Client: What surface does this minibinder cover on its target, the bacterial AmmeMemoRadiSam system protein A?

Target: MDAPLQLLDDSEQQFVLDVARKTIIEYVTNGQTPDFASANTKFSQKRGAFVTLHEKSGALRGCIGYVEPIKPLLQTITDMAIACATRDPRFEPVTPDEFPNLDLEVSVLTPLEQIRDIGKIQVGKHGLMIRKGYYSGLLLPQVAAEFGWDRAQFLRETSRKAGLPGDAWKESDAKLYIFSAQVFGGSLL

Starting binder: MEKFLLLPISAEDYDLFMLIDENGKEYIVRREEEDGEIVFVSFDAEDKGLVIVLDEDEVAIEIRRRQ

Folding the sequences together gives this model.
Amino acid sequence: MDAPLQLLDDSEQQFVLDVARKTIIEYVTNGQTPDFASANTKFSQKRGAFVTLHEKSGALRGCIGYVEPIKPLLQTITDMAIACATRDPRFEPVTPDEFPNLDLEVSVLTPLEQIRDIGKIQVGKHGLMIRKGYYSGLLLPQVAAEFGWDRAQFLRETSRKAGLPGDAWKESDAKLYIFSAQVFGGSLL
Amino acid sequence: MEKFLLLPISAEDYDLFMLIDENGKEYIVRREEEDGEIVFVSFDAEDKGLVIVLDEDEVAIEIRRRQ
């Protein structure tokens, strides 16, 4: 029953954060994508991840990632760091003069687990993803905790995030997934 | 009849997706509705205005450039 999920320890989190940090700085400044290598097998496992930039004020500056574990973790982080900083169409590409005003956050995700029993959802631990045809959406674990939502509200809001009615998760053609995340961050500089 | 992988890529913008083609090229696209049909419109500078229409199996049934 128990598949041991190997969480990142503090030093591993710092390494991954530094990969994202250095990638953004080098790419934005020089157009160079740094190459990172590690013997740590956790970093070669396929993992989903999100990279987020906020201004020091707390305002969102970019956030790109995906939950599907289709690339090794370090590649996912590198690609999502670049996308977050330069390819989020909600924002202009980051410029070097912004670096002192930015905070960076990385979310490393567990593999998606499809569920049929909503009792498996642990608010505060799990994120949710819903998929119904072309409608897809997700909420990260910390969102429900930040708003104090119960499970019913978490499901309703995740459905709405996908562009669906709040009760769409009840439909037989809707697929629900849980995941969890390790979230860590610091100043970009 | 090219097959794509369609991935949601934002927790905050629900219409923002990544399409990955058979060669591994990644397109950041926005889901839009055009004449009652769901389409995916590229925002990447090299492919700006490229519109991809997918069937239920994520196979492209039309690829065109918006005029």

Consultant: It covers a largely hydrophobic patch of strands, along with neighboring loops and helices that present arginines, lysines and an exposed tyrosine. Every structure and binding outcome here comes from computation, not measurement.

Client: What happens with the binder mutations P8L and S10D?

Consultant: Predicted binding is essentially unchanged. In the first strand, L8 keeps proline's contacts with target S136 and L138 but trades M129 for G137. In the following loop, D10 turns a glancing contact with target R90 into a salt bridge. The effects may be small or may cancel, and the starting design remains the baseline.

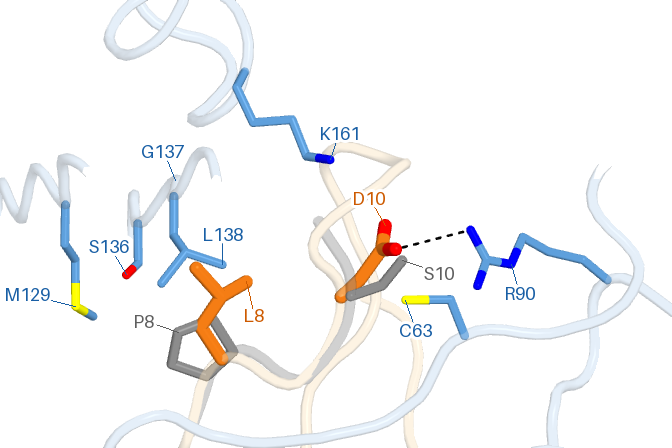
P8L and S10D are shown with old side chains in gray, new ones in orange, and target residues including R90, M129 and L138 in blue. These views use one predicted model apiece and draw its polar contacts as dashes; only those that persist from model to model count as bonds in the text.

Client: And I38V?

Consultant: The model sees no real difference. Both side chains rest against target Y134 from the fourth strand, so isoleucine's extra carbon seems dispensable. The baseline keeps I38.

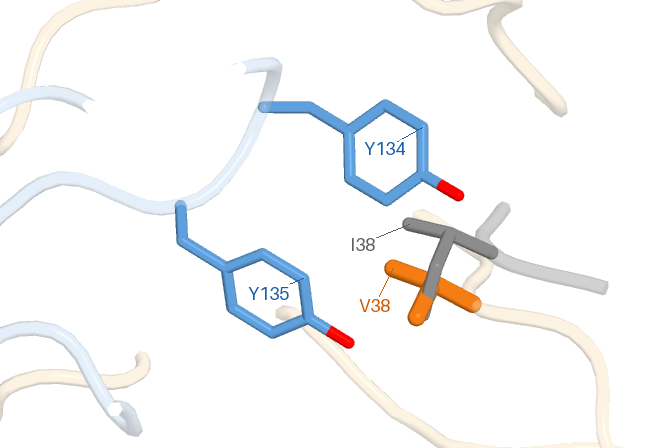
I38V is shown beside target Y134 and Y135.

Client: What about F17H with R31M?

Consultant: This variant is expected to bind about as well, and is not kept. In the second strand, H17 only grazes target S136, where phenylalanine packed. In the third, M31 lies against target Y134 and Y135 but loses arginine's hydrogen bonds to the Y134 and A162 backbones. Binder P8 loses target L138, while binder Y14 gains target Y135, A162 and G163, perhaps compensating.

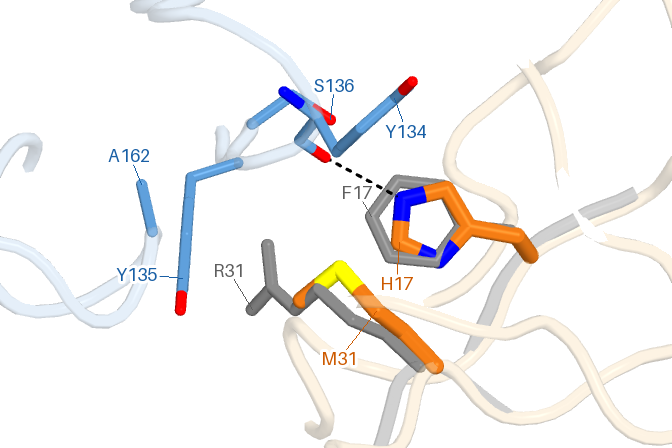
F17H and R31M appear with target Y134, Y135, S136 and A162.

Client: Does D13E matter?

Consultant: Predicted binding stays level. This loop residue touches target R90 at either length and keeps its negative charge, so little changes. D13 stays.

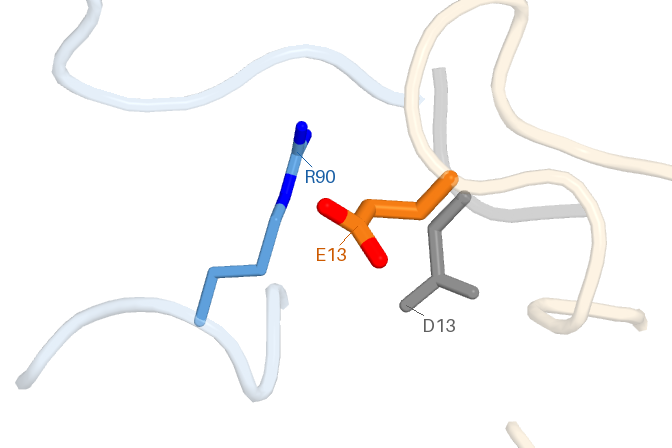
D13E is shown next to target R90.

Client: How does Y14L fare?

Consultant: It is about as likely to bind, by the model. Leucine, in the same loop, still leans on target K161 but cannot make tyrosine's hydrogen bond to it, suggesting that bond contributes little overall. The baseline stands.

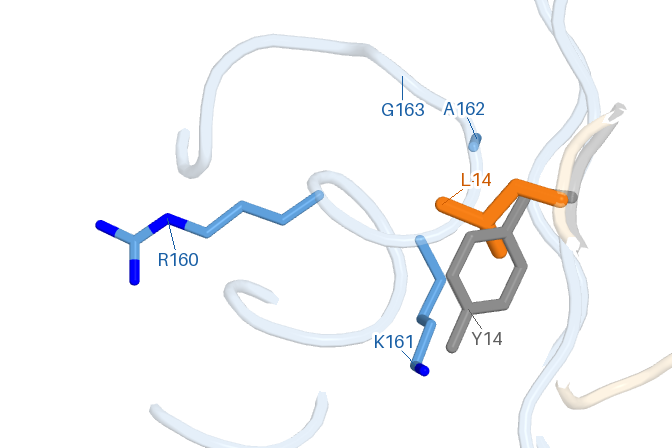
Y14L appears near target R160, K161, A162 and G163.

Client: And E12D together with Y14S?

Consultant: That is a predicted gain, and the pair enters the baseline. The shorter D12 keeps the salt bridge to target R90 while giving up contact with L60. S14 still touches target K161, without tyrosine's hydrogen bond. Smaller residues may let the loop settle more easily, but the contacts do not explain the gain, and neither mutation can be credited alone.

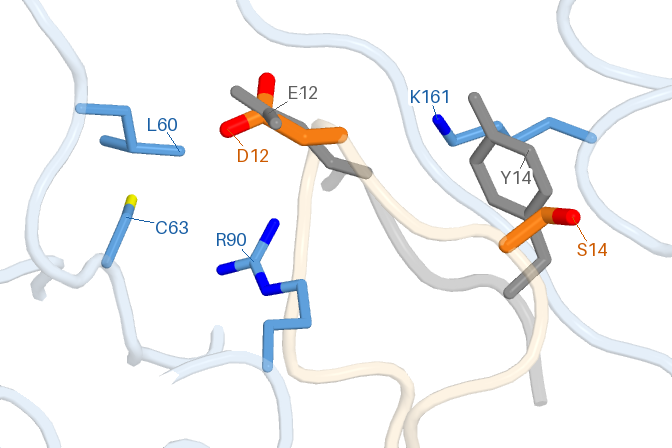
E12D and Y14S are shown with target L60, R90 and K161.

Client: What does E26D do?

Consultant: Predicted binding is improved, so D26 is carried forward. In the third strand, glutamate formed a salt bridge with target K71 and a backbone hydrogen bond with R87, while lying near the negative D79. Aspartate forms a salt bridge with target R87 instead. Its shorter reach plausibly pairs the charge with a better placed partner.

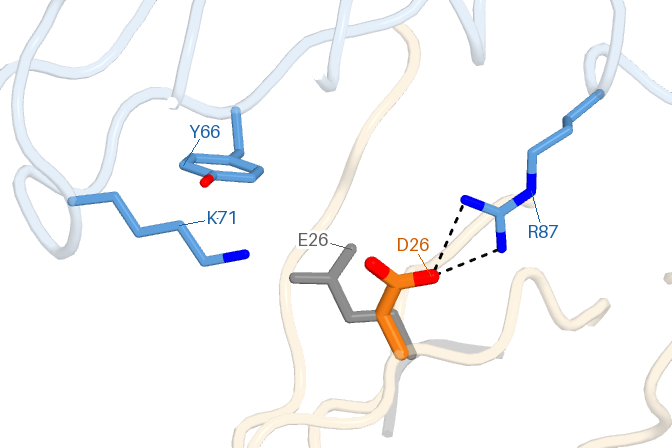
E26D appears among target Y66, K71 and R87.

Client: What about I52F?

Consultant: The prediction hardly moves. Neither residue at this fifth-strand position makes lasting contact with the target, so the ring has nothing obvious to offer. I52 is retained.

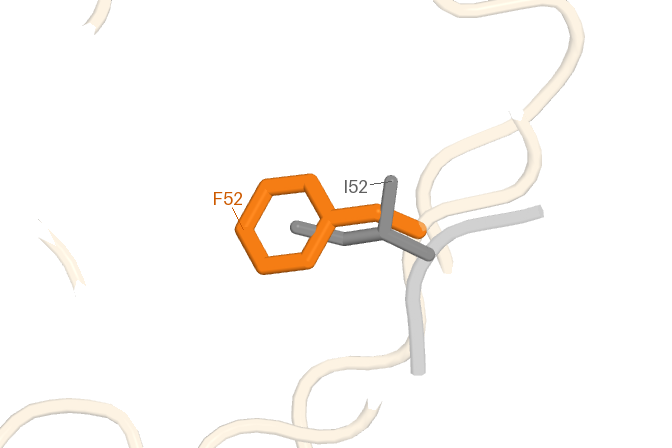
I52F is shown with no target residue close enough to draw.

Client: And S10L?

Consultant: It is expected to be a weaker binder and is dropped. Serine only brushes target F50, C63, G65 and R90, whereas leucine presses against I64 and R90. Meanwhile its binder neighbor I9 loses target I64, G65 and Y66. The added bulk appears to displace a well seated residue.

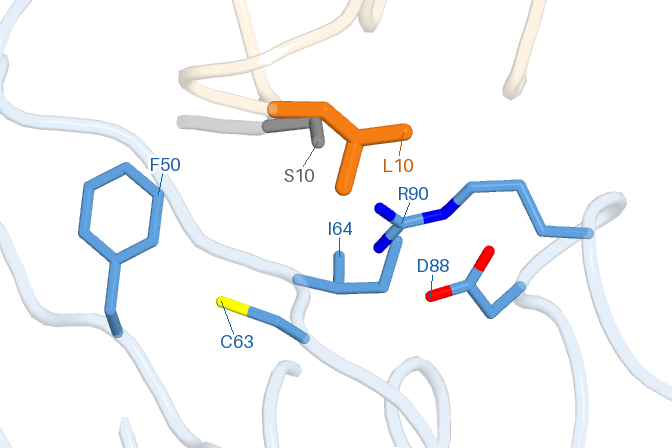
S10L is shown near target F50, C63, I64 and R90.

Client: How do P8W and A11E fare together?

Consultant: They bring a predicted loss, so neither is kept. W8 reaches target F50 and retains L138, but gives up proline's contacts with M129 and S136. Where the loop alanine made only light contacts, E11 meets target L140 and forms a backbone hydrogen bond with K161. This stretch may fit large side chains poorly, though either mutation could be responsible.

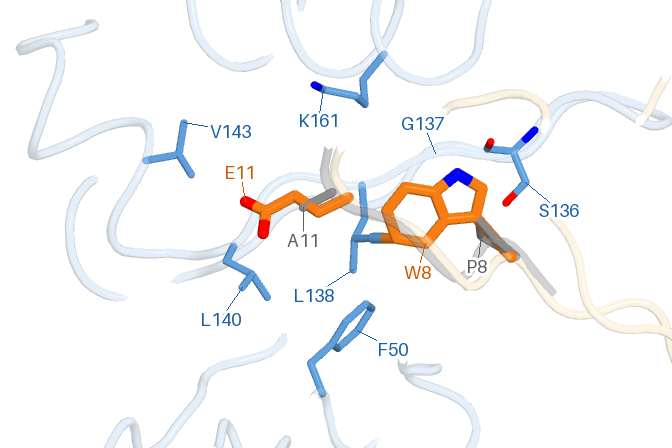
P8W and A11E appear with target F50, S136, L138, L140 and K161.

Client: What does D13Q change?

Consultant: Predicted binding is much the same. Glutamine sits more closely against target R90 and hydrogen bonds to D88, and binder F17 picks up target S136. Those additions bring no evident benefit, so the baseline keeps aspartate.

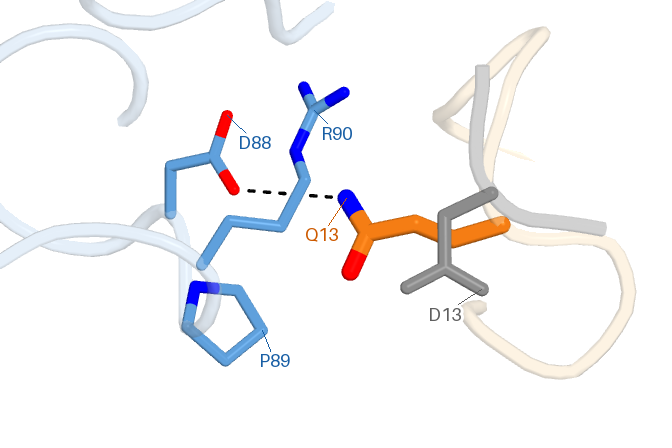
D13Q is shown beside target D88, P89 and R90.

Client: And A11M with D26E?

Consultant: This variant is far less likely to bind, by the model, and is discarded. M11 packs more fully than alanine, against target F50, L138 and L140, with a backbone hydrogen bond to K161. E26 swaps the target R87 salt bridge for K71, close to D79. Undoing the earlier gain probably accounts for some of the loss, and methionine's bulk may add to it.

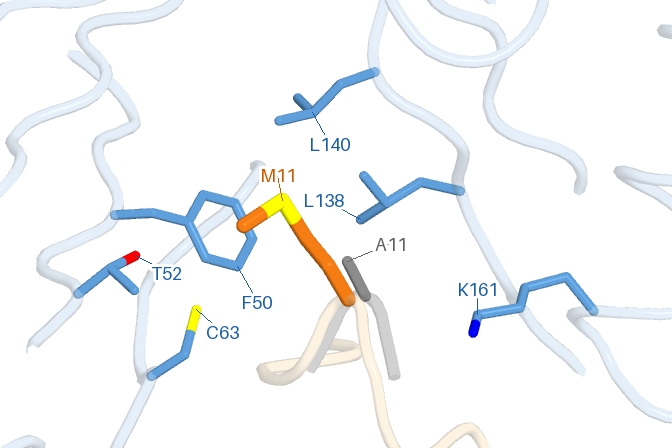
A11M appears among target F50, L138, L140 and K161.

Client: What about L7Y and L16K?

Consultant: Predicted binding is sharply reduced, and the baseline holds. In the first strand, Y7 hydrogen bonds to target E68 and reaches V67 and M129, but loses leucine's contact with Y66. Binder P8 loses target M129, and binder I9 loses target G65 and Y66, suggesting a shifted strand despite new contacts elsewhere. In the second strand, K16 still touches target P89 but brings positive charge toward R87 and R90. Either effect could hurt.

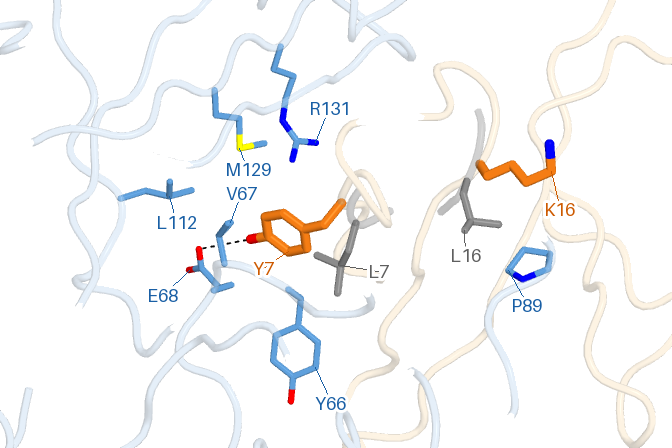
L7Y and L16K are shown with target Y66, E68, P89 and M129.

Client: How does F43A do?

Consultant: It is expected to be a stronger binder and becomes the baseline. Alanine touches target P89 from this loop, just as phenylalanine did. The ring may have been more than the site comfortably holds, though the contacts alone do not show why.

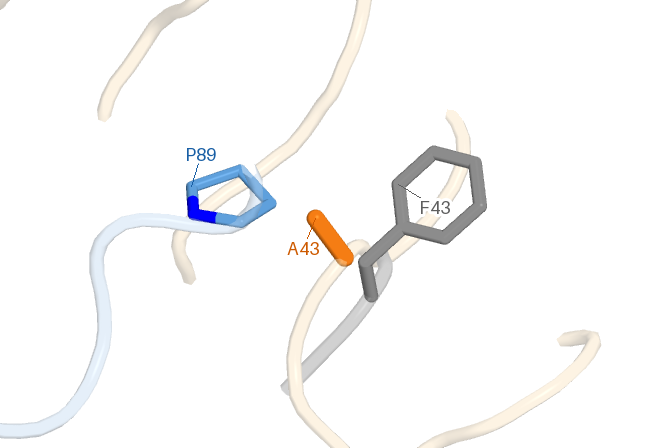
F43A is shown against target P89.

Client: And S10D with S14Y?

Consultant: The pair gives a predicted loss and is left out. D10 replaces serine's light contacts with a salt bridge and a backbone hydrogen bond to target K161. In this baseline, binder S14 lies against that lysine and hydrogen bonds to its backbone, whereas Y14 scarcely reaches it. Losing that arrangement may outweigh the new charge pair, but the mutations are not separated.

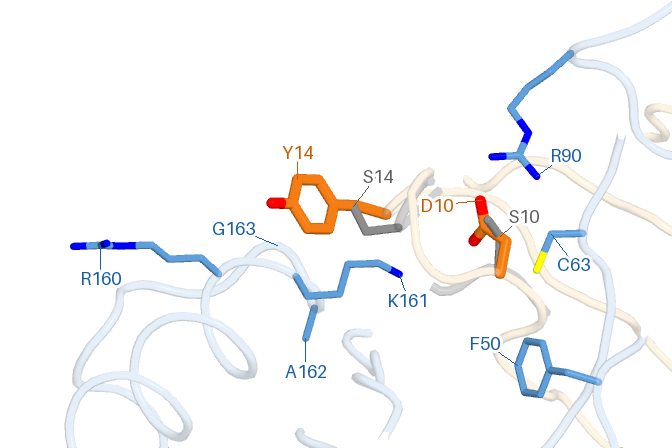
S10D and S14Y appear near target F50, R90 and K161.

Client: What happens with M18L and L54F?

Consultant: The predicted loss is large, so both are set aside. In the second strand, methionine spans target Y66 and M80, while the shorter, branched leucine reaches only Y66. In the fifth, F54 rests on target Y134 but loses the backbone hydrogen bond that L54 made there. Either loss could matter.

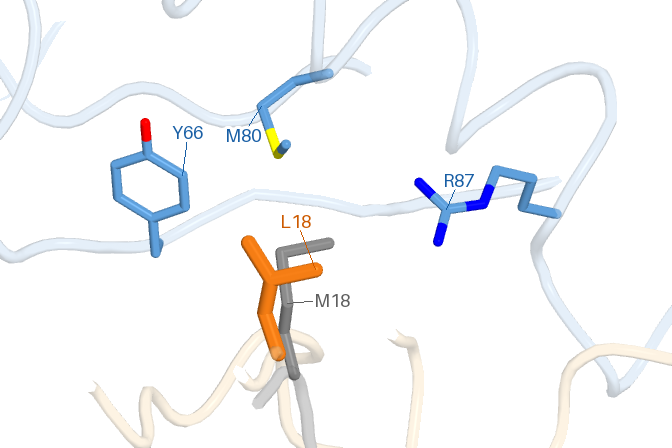
M18L is shown with target Y66, M80 and R87.

Client: Which design is best overall?

Consultant: The one carrying E12D, Y14S, E26D and F43A, whose predicted binding is greatly improved over the start, with a confidently modelled interface.

Final binder: MEKFLLLPISADDSDLFMLIDENGKDYIVRREEEDGEIVFVSADAEDKGLVIVLDEDEVAIEIRRRQ

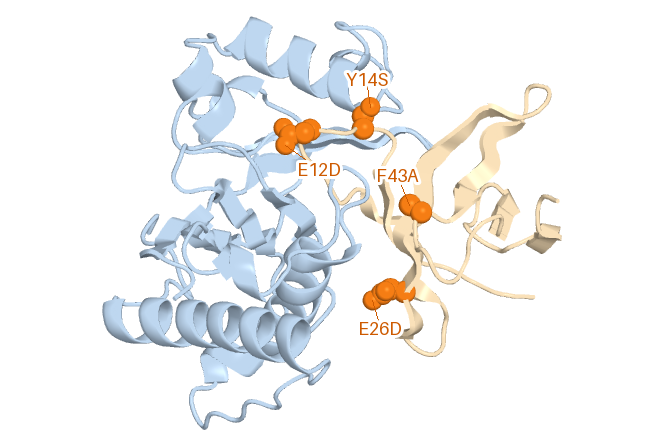
The final complex shows the target in pale blue and the binder in pale orange, with the side chains from E12D, Y14S, E26D and F43A as orange spheres.

Client: So what does this target want from a binder?

Consultant: The predictions favor a hydrophobic center of moderate size. Binder L7, P8 and I9 cover target I64, Y66, M129 and L138, with I9 hydrogen bonded backbone to backbone with target G65, and binder M18 reaches target M80. Around that center they favor short acids: binder D12 for target R90, and binder D26 and D44 for target R87. Small residues suit the loops, with binder S14 at target K161 and binder A43 at target P89, while binder R31 and L54 hold target Y134 through hydrogen bonds involving the backbone.

Binder positions 13, 38 and 52 tolerate the mutations tried. The predictions disfavor leucine at 10 and glutamate at 26. Less certainly, since the evidence comes from pairs, they argue against large aromatics at 7 and 8, long side chains at 11, positive charge at 16, and replacing M18 or L54. New contacts tend to be a poor trade when they unseat I9.